The target is a MazF family transcriptional regulator from Polyporales, possibly just one domain of it: MSAPLALNHDENVYLTVTITSSSPFAVNPAALVVHPSLTHLGMVGQLRDVQLLSVPRESWPRLQGEVLSALNALDGVRRVDVQDPPRMRAKRGGDEL

The starting design is a 64-residue minibinder: SLNFLFLFFNPDTGKSLLVAAIGESAEELIAEMEEIRKEMEAEGYTMSEERMEQYKRAIREAAQ

Computed backbone of the complex, before any changes:
């Protein structure tokens, strides 16, 4: 199940969470939602070991420390990356979307 | 059209970059991904050949 393709970085901060393949999160990635501000969006490019999460951008400055701490404390989470910002449409001439 | 998310990694900074790409077919999206890969390498971001093949397989499956 792939993450949605329409990312809105104006409204959300996106996080990619890399998990170990033996982790229970590989079977149940929704369990990564360990903070009320997190939304699980799905796998990145159908990679079971990379999950996409979001936090509302308005809340991020206040919550980032506790969100990152909660995720990094999970056994089986190898790294958490903040996507700042994701690259949309690398092709020349495509400014919309 | 097909949209896909890819993750690149910069070993010099330790940061990853999420990239979204669009194509009208699996072949167009794969070609766009190869072009993006070259651009990302110029910026220090890399993707292994194994991961590249995983993405290509996923793209072809999504198109069918």
């Amino acid at each position: 199940m792939s993450a949605p393709l329409a990312l809105n970085h104006d409204e959300n901060v996106y996080l990619t969470v890399t998990i170990t393949s033996s982790s229970p999160f590989a079977v149940n990635p929704a369990a990564l939602v360990v903070h009320p501000s997190l939304t699980h969006l799905g796998m990145v490019g159908q990679l079971r070991d990379v999950q996409l999460l979001s936090v509302p951008r308005e809340s991020w400055p206040r919550l980032q420390g506790e969100v990152l701490s909660a995720l990094n404390a999970l056994d089986g989470v190898r790294r958490v990356d903040v996507q700042d910002p994701p690259r949309m449409r690398a092709k020349r001439g495509g400014d919309e979307l | 059209s097909l949209n896909f998310l890819f993750l690149f990694f910069n070993p010099d900074t330790g940061k990853s970059l999420l990239v979204a790409a669009i194509g009208e077919s699996a072949e167009e999206l794969i070609a766009e991904m190869e072009e993006i890969r070259k651009e990302m390498e110029a910026e220090g971001y890399t993707m292994s050949e194994e991961r590249m093949e995983q993405y290509k397989r996923a793209i072809r499956e999504a198109a069918q």

At the outset, the binder's second strand runs along target D81 through R89, pairing backbones with R87 and R89. Its first strand and second helix cover a largely nonpolar patch around target V44, G45, L47 and V50. Every structure and binding effect here is computed, not measured.

As a variant of the starting design, the L5->E, L7->A, A20->F mutant is predicted to be a weaker binder. The two first-strand leucines originally touch target L5 and V50, while binder A20 lies against target M88. The mutant has no reliable modelled pose. Losing nonpolar contact or crowding the paired strands could be responsible, but the swaps can't be separated.

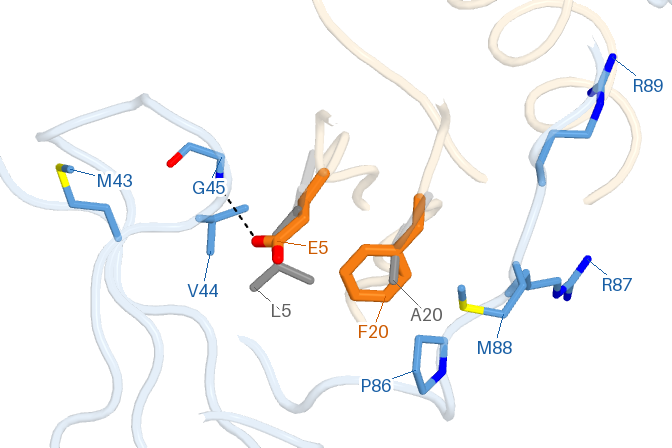
A20->F and L5->E near target V44, G45 and M88, with old side chains gray, new ones orange and target residues blue. Only one of the repeated predictions is pictured each time, with dashes for its possible hydrogen bonds; only those that persist from model to model count as bonds in the text.

If the binder undergoes F4->H, L7->D and R51->K, its complex is expected to form far less readily. Binder F4 and L7 normally meet target G45 and V50, and R51 on the second helix rests on target L47 while salt-bridging D49. No convincing pose emerges. One plausible cost is stripping water from an aspartate beside a nonpolar patch.

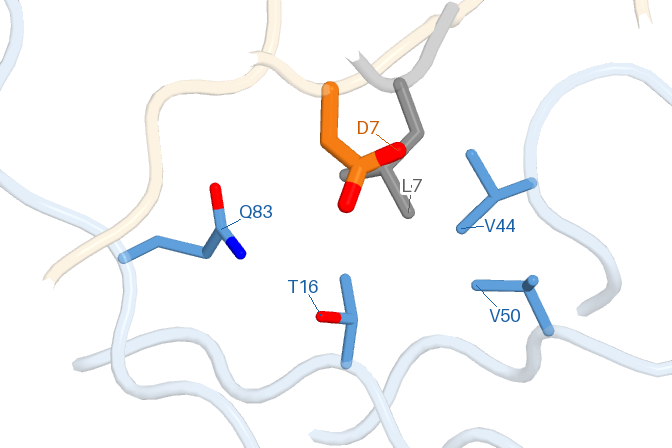
L7->D beside target T16, V44, V50 and Q83.

With L7->I, A20->W and Y55->H in place, the binder is predicted to bind more loosely. I7 meets target T16 and V44 instead of V50, and W20 keeps the backbone pairing while reaching target P4. However, H55 holds only target L47, where tyrosine also covers G45, and binder N3 and L18 lose contacts too. The added bulk apparently doesn't repay those losses.

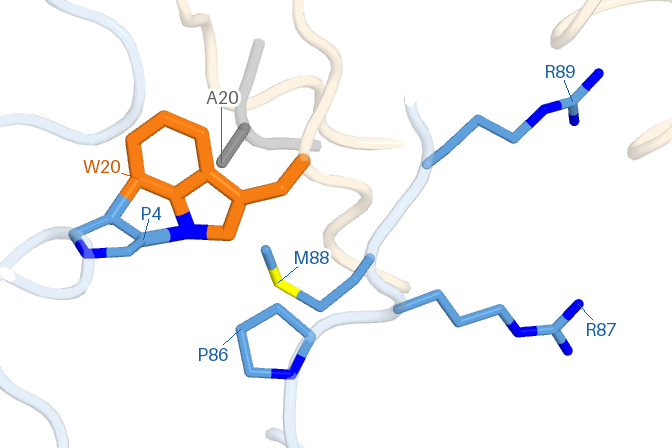
A20->W with target P4 and P86 through R89.

What L17->H produces is essentially unaltered predicted binding. This second-strand leucine only grazes target Q83 and R87. In a shifted pose, histidine settles against target P86, but binder L18 gives up that same proline. It looks like an even trade, and the starting design stays.

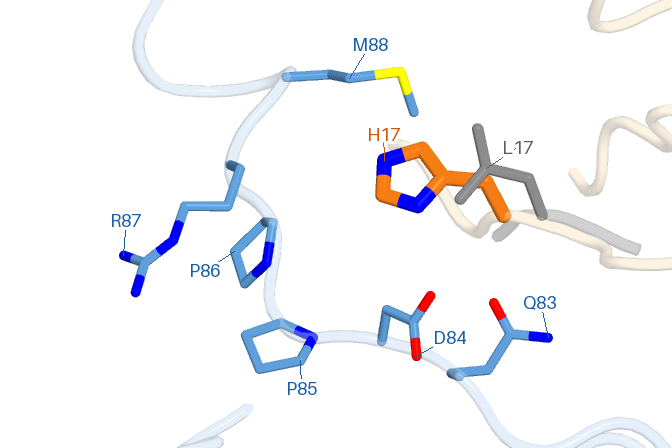
L17->H alongside target Q83 through M88.

The F4->V, S16->G, L17->K mutant is a stronger binder in the prediction, and becomes the best design so far. The pose shifts: where S16 hydrogen-bonds to target D81 and Q83, G16 pairs backbones with target V82 and D84. K17 hydrogen-bonds with target Q83 and P85 and forms a salt bridge to E96 in the target's C-terminal tail. V4 lacks the phenylalanine's contact with target G45. Glycine may let the chains approach while lysine secures the acidic tail, though neither is tested alone.

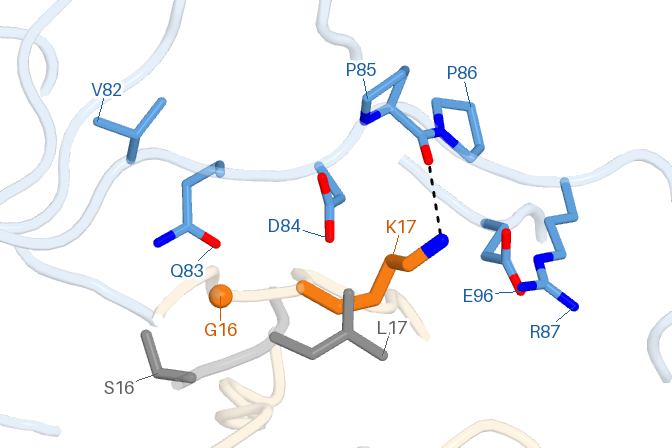
L17->K and S16->G with target V82, D84, P85 and E96.

If that design takes on L18->Q, E32->R and Y55->F, the complex is predicted to form far less readily. Beforehand, binder L18 nestles among target V44, L52, Q83 and L97, binder Y55 leans on target L47, and binder E32 skims target R92. The mutant can't be placed reliably. A polar amide in a greasy cluster is one suspect, and arginine near arginine is another.

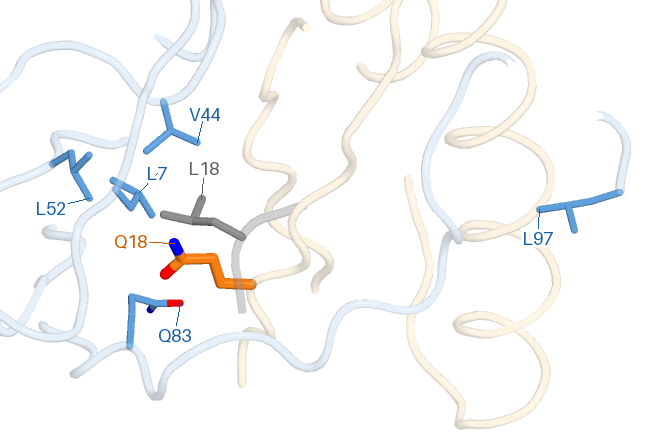
L18->Q among target L7, V44, L52, Q83 and L97.

Once E32->Q goes in alone, the modelled binder holds the target more tightly, and the swap is carried forward. This first-helix position merely goes from brushing target R92 to brushing G93. Elsewhere, binder V4 and L7 pick up target Q46 and L47, while binder L18 loses target V44. The local contacts don't explain the gain.

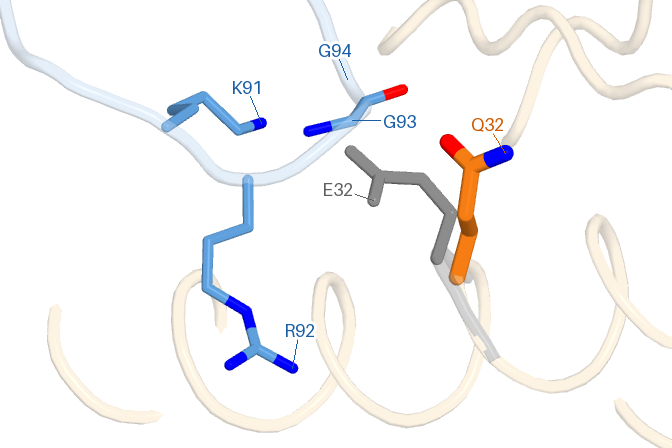
E32->Q near target K91 through G94.

What V4->I, L5->K and Y45->R produce is far weaker predicted binding. In the best design so far, V4 touches target Q46, L5 touches target L97, and the loop residue Y45 lies against target D84 and hydrogen-bonds to it. There is no trustworthy new pose, but lysine seems a poor partner for leucine, and arginine may not reproduce the tyrosine's fit.

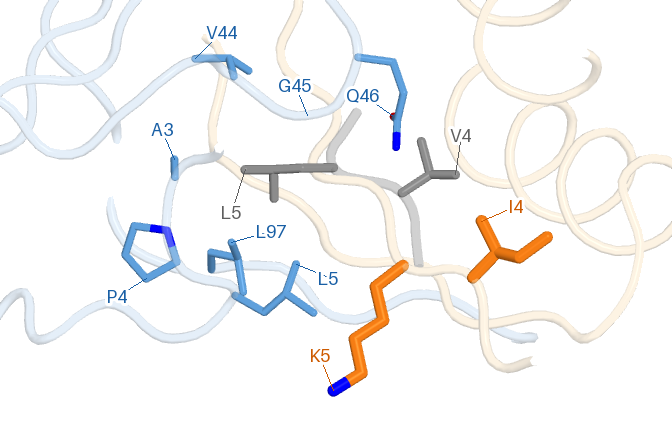
L5->K and V4->I overlaid on the earlier pose, near target L5, Q46 and L97.

As a variant of the best design so far, N3->E is predicted to be about equally effective, and isn't kept. Both side chains rest against target L5, although glutamate drops a hydrogen bond to target Q46. That bond presumably contributes little.

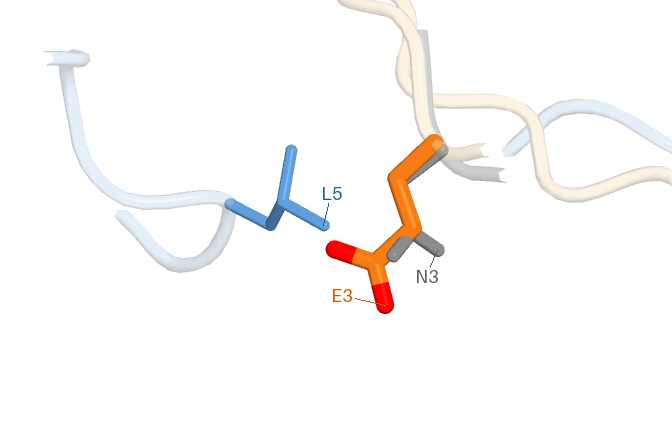
N3->E next to target L5.

If the binder undergoes L7->S, V19->N and E43->I, its complex is expected to form more readily, so all three are carried forward. S7 trades packing against target T16, L47 and V50 for a hydrogen bond to Q83. N19 touches just target E96, where valine spans G94 through E96. On the first helix, I43 gives up salt bridges to target R87 and R89 but also removes a negative charge beside E96. The new hydrogen bond and the relieved repulsion could both help, as could a new backbone pairing between binder L5 and target G45.

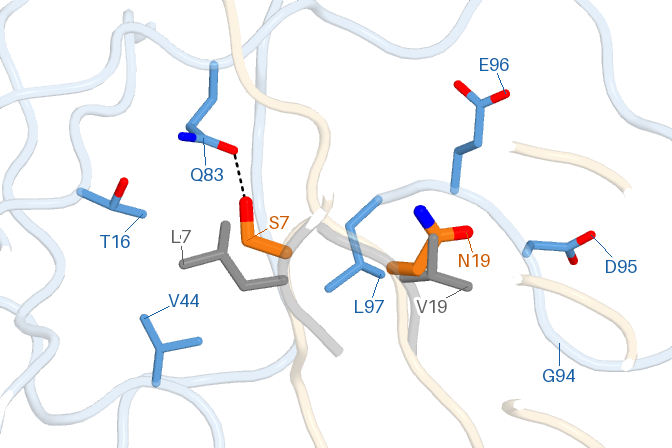
V19->N and L7->S with target T16, Q83 and G94 through L97.

Once Y55->W is introduced, the binder is predicted to bind far more loosely. Tyrosine covers target V44, G45 and L47. Tryptophan loses G45, and binder R51 comes off target L47. The larger ring probably fits this loop poorly and disturbs its neighbor on the helix.

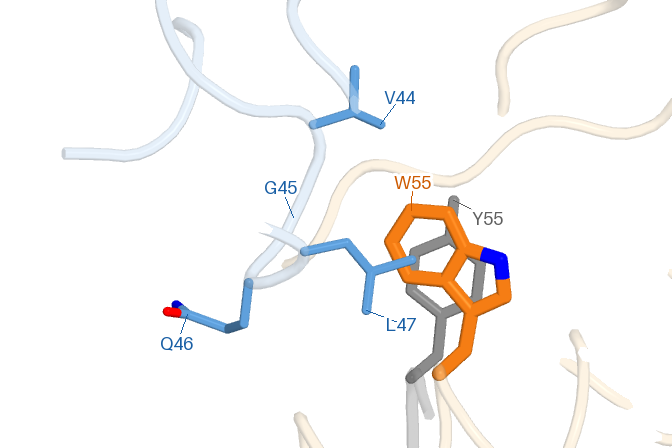
Y55->W against target V44 through L47.

Together, L5->W, K17->R and E39->D produce much weaker computed binding. W5 keeps the leucine's contacts and adds target P4, L41, V44 and L52. R17 retains the salt bridge to target E96, but loses the bond to P85 and sits near positively charged R87. The shorter D39 loses glutamate's salt bridge to target R92. Crowding or poorer electrostatics may be to blame, so extra contacts are no guarantee of improvement.

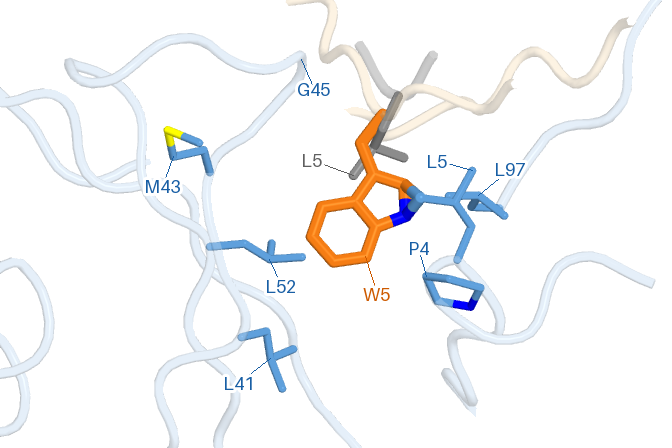
L5->W among target P4, L5, L41, L52 and L97.

The K15->N, I22->L, Q54->A mutant is predicted to be a far weaker binder. On the second strand, K15 normally lies across target V82 and D84 and I22 meets target L5, while binder Q54 hardly reaches target L47. No dependable pose results. Shortening the lysine or reshaping the isoleucine could each remove useful packing.

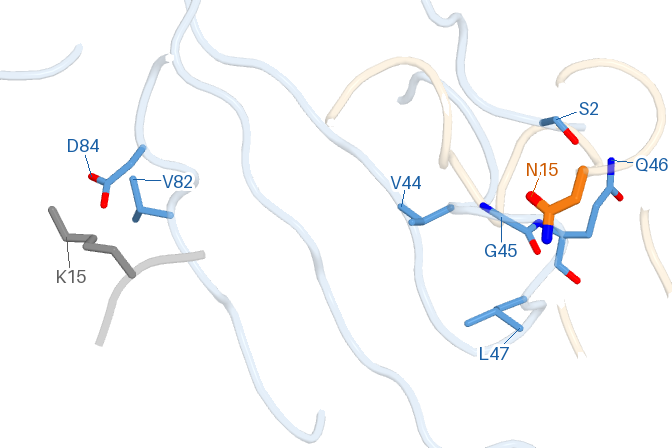
K15->N overlaid on the earlier pose, with target V44 through L47, V82 and D84.

If the binder takes I43->M, the modelled complex forms about as readily, and isoleucine stays. Methionine reaches target R87, whereas isoleucine only skirts target E96. Extra packing here seems to matter little.

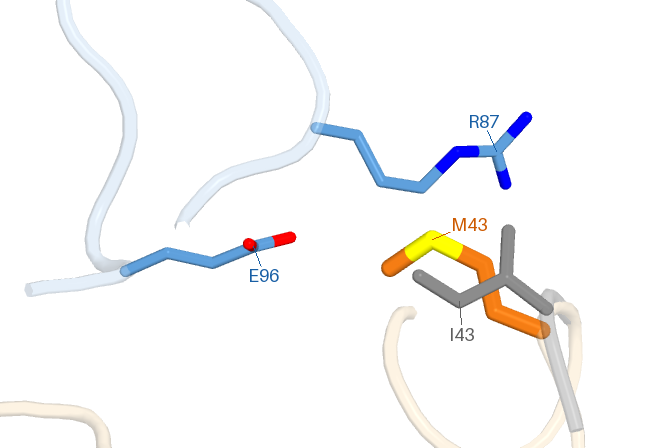
I43->M with target R87 and E96.

With T46->S in place, the binder is expected to bind as before, and the swap is left out. Neither side chain at this loop position keeps up any contact with the target, which likely explains why the methyl group is dispensable.

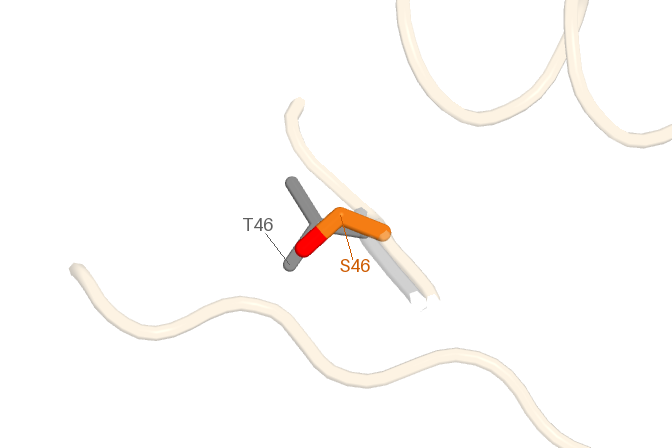
T46->S, with no target residue near enough to draw.

What K15->F produces is far weaker predicted binding. The lysine lies along target V82 and D84, whereas the phenylalanine mutant has no credible pose. This lone swap shows that position 15 matters. A flexible chain with a positive tip plausibly suits a valine and an aspartate better than a rigid, neutral ring does.

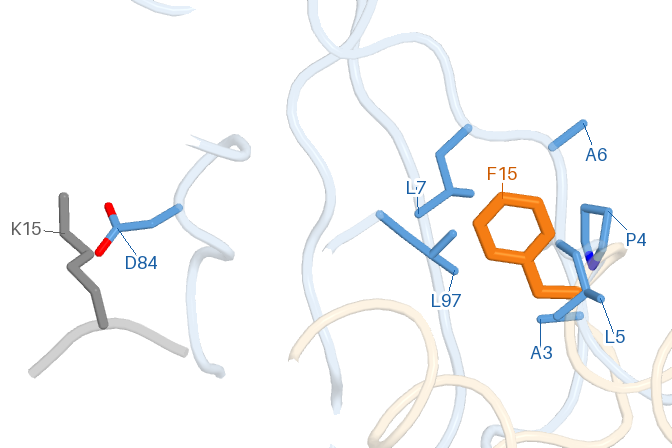
K15->F overlaid on the earlier pose, with target A3 through L7, D84 and L97.

Compared with the best design so far, the F9->K, G16->S, K17->F mutant is a much weaker binder in the prediction. It alters F9's contact with target D81, the glycine paired with target V82 and D84, and the lysine bridging to target E96. Its pose is too uncertain to read, but phenylalanine cannot make that salt bridge, and serine may hinder the close pairing.

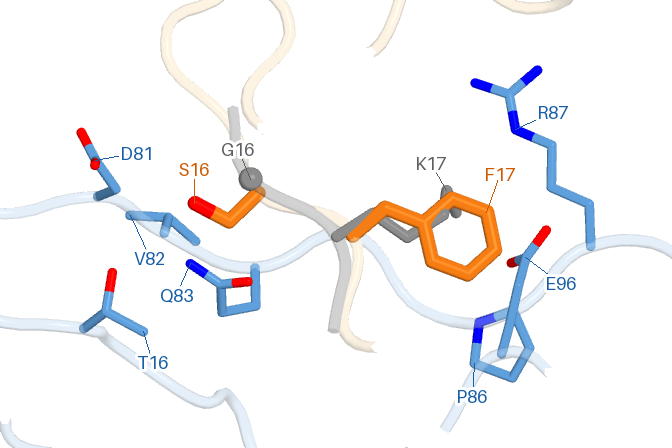
K17->F and G16->S overlaid on the earlier pose, near target V82, Q83 and E96.

If the binder undergoes Y55->Q, its complex is predicted to form less readily. Glutamine only brushes target Q46 and L47, giving up the ring's coverage of V44, G45 and L47. Taken with the tryptophan result, this suggests that the loop wants a flat side chain of about tyrosine's size.

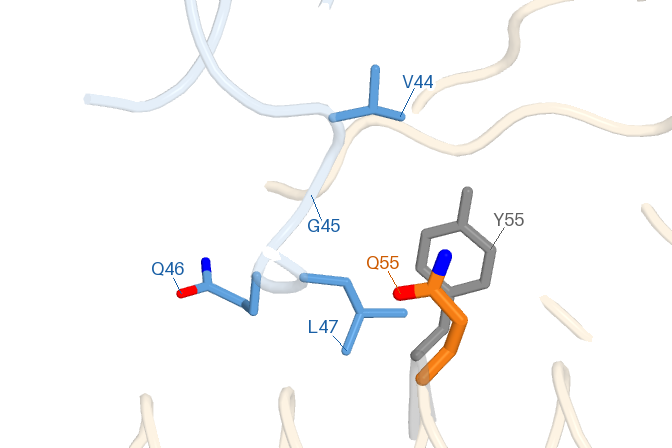
Y55->Q beside target V44 through L47.

Once K15->E goes in, the binder is expected to bind far more loosely. The pose shifts, and position 15 leaves target V82 and D84 for R79, ending up near negatively charged D81. Binder L5, S7 and F9 lose their respective contacts with target L97, Q83 and D81. Repulsion from this acidic stretch is a likely contributor.

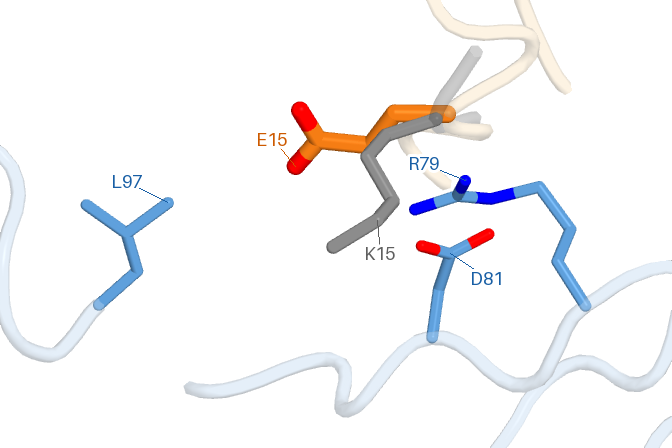
K15->E with the old binder overlaid on the new pose, near target R79, D81 and L97.

The overall best design, predicted to bind far better than the start, carries F4->V, L7->S, S16->G, L17->K, V19->N, E32->Q and E43->I: SLNVLFSFFNPDTGKGKLNAAIGESAEELIAQMEEIRKEMEAIGYTMSEERMEQYKRAIREAAQ

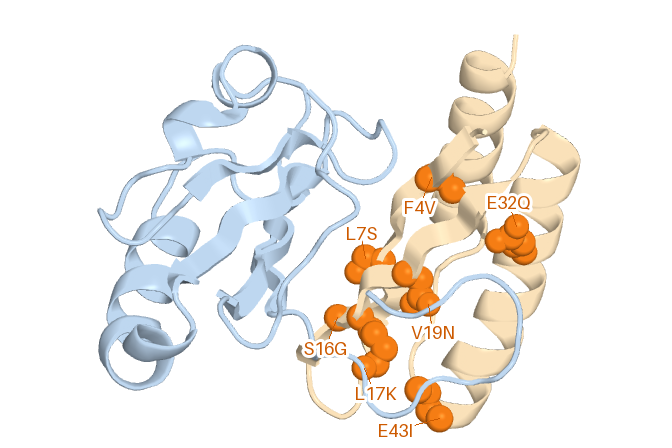
The whole final complex, with the target pale blue, the binder pale orange and side chains that differ from the start as orange spheres.

For this target, the predictions favor a binder whose second strand pairs with two stretches of backbone: G16 with target V82 and D84, and L18 and A20 with target L97 and D95. Lysines flank the glycine, K15 lying over target V82 and D84 and K17 reaching target E96. Across the site, Y55 covers the target's V44 to L47 loop, beside R51 and its salt bridge to target D49. Single swaps give the clearest support for K15 and Y55, and also favor glutamine over glutamate at 32 for unclear reasons.

Evidence for the rest comes from combined swaps. It favors keeping G16 and K17, leucines at binder 5 and 18, a small hydrogen-bonding residue at 7, a glutamate at 39 that can reach target R92, and an uncharged residue at 43. Binder positions 3, 43 and 46 tolerate the modest single swaps tried. The predictions argue against an acid or aromatic ring at 15, against tryptophan or glutamine at 55 and, less certainly, against charge or extra bulk at 5.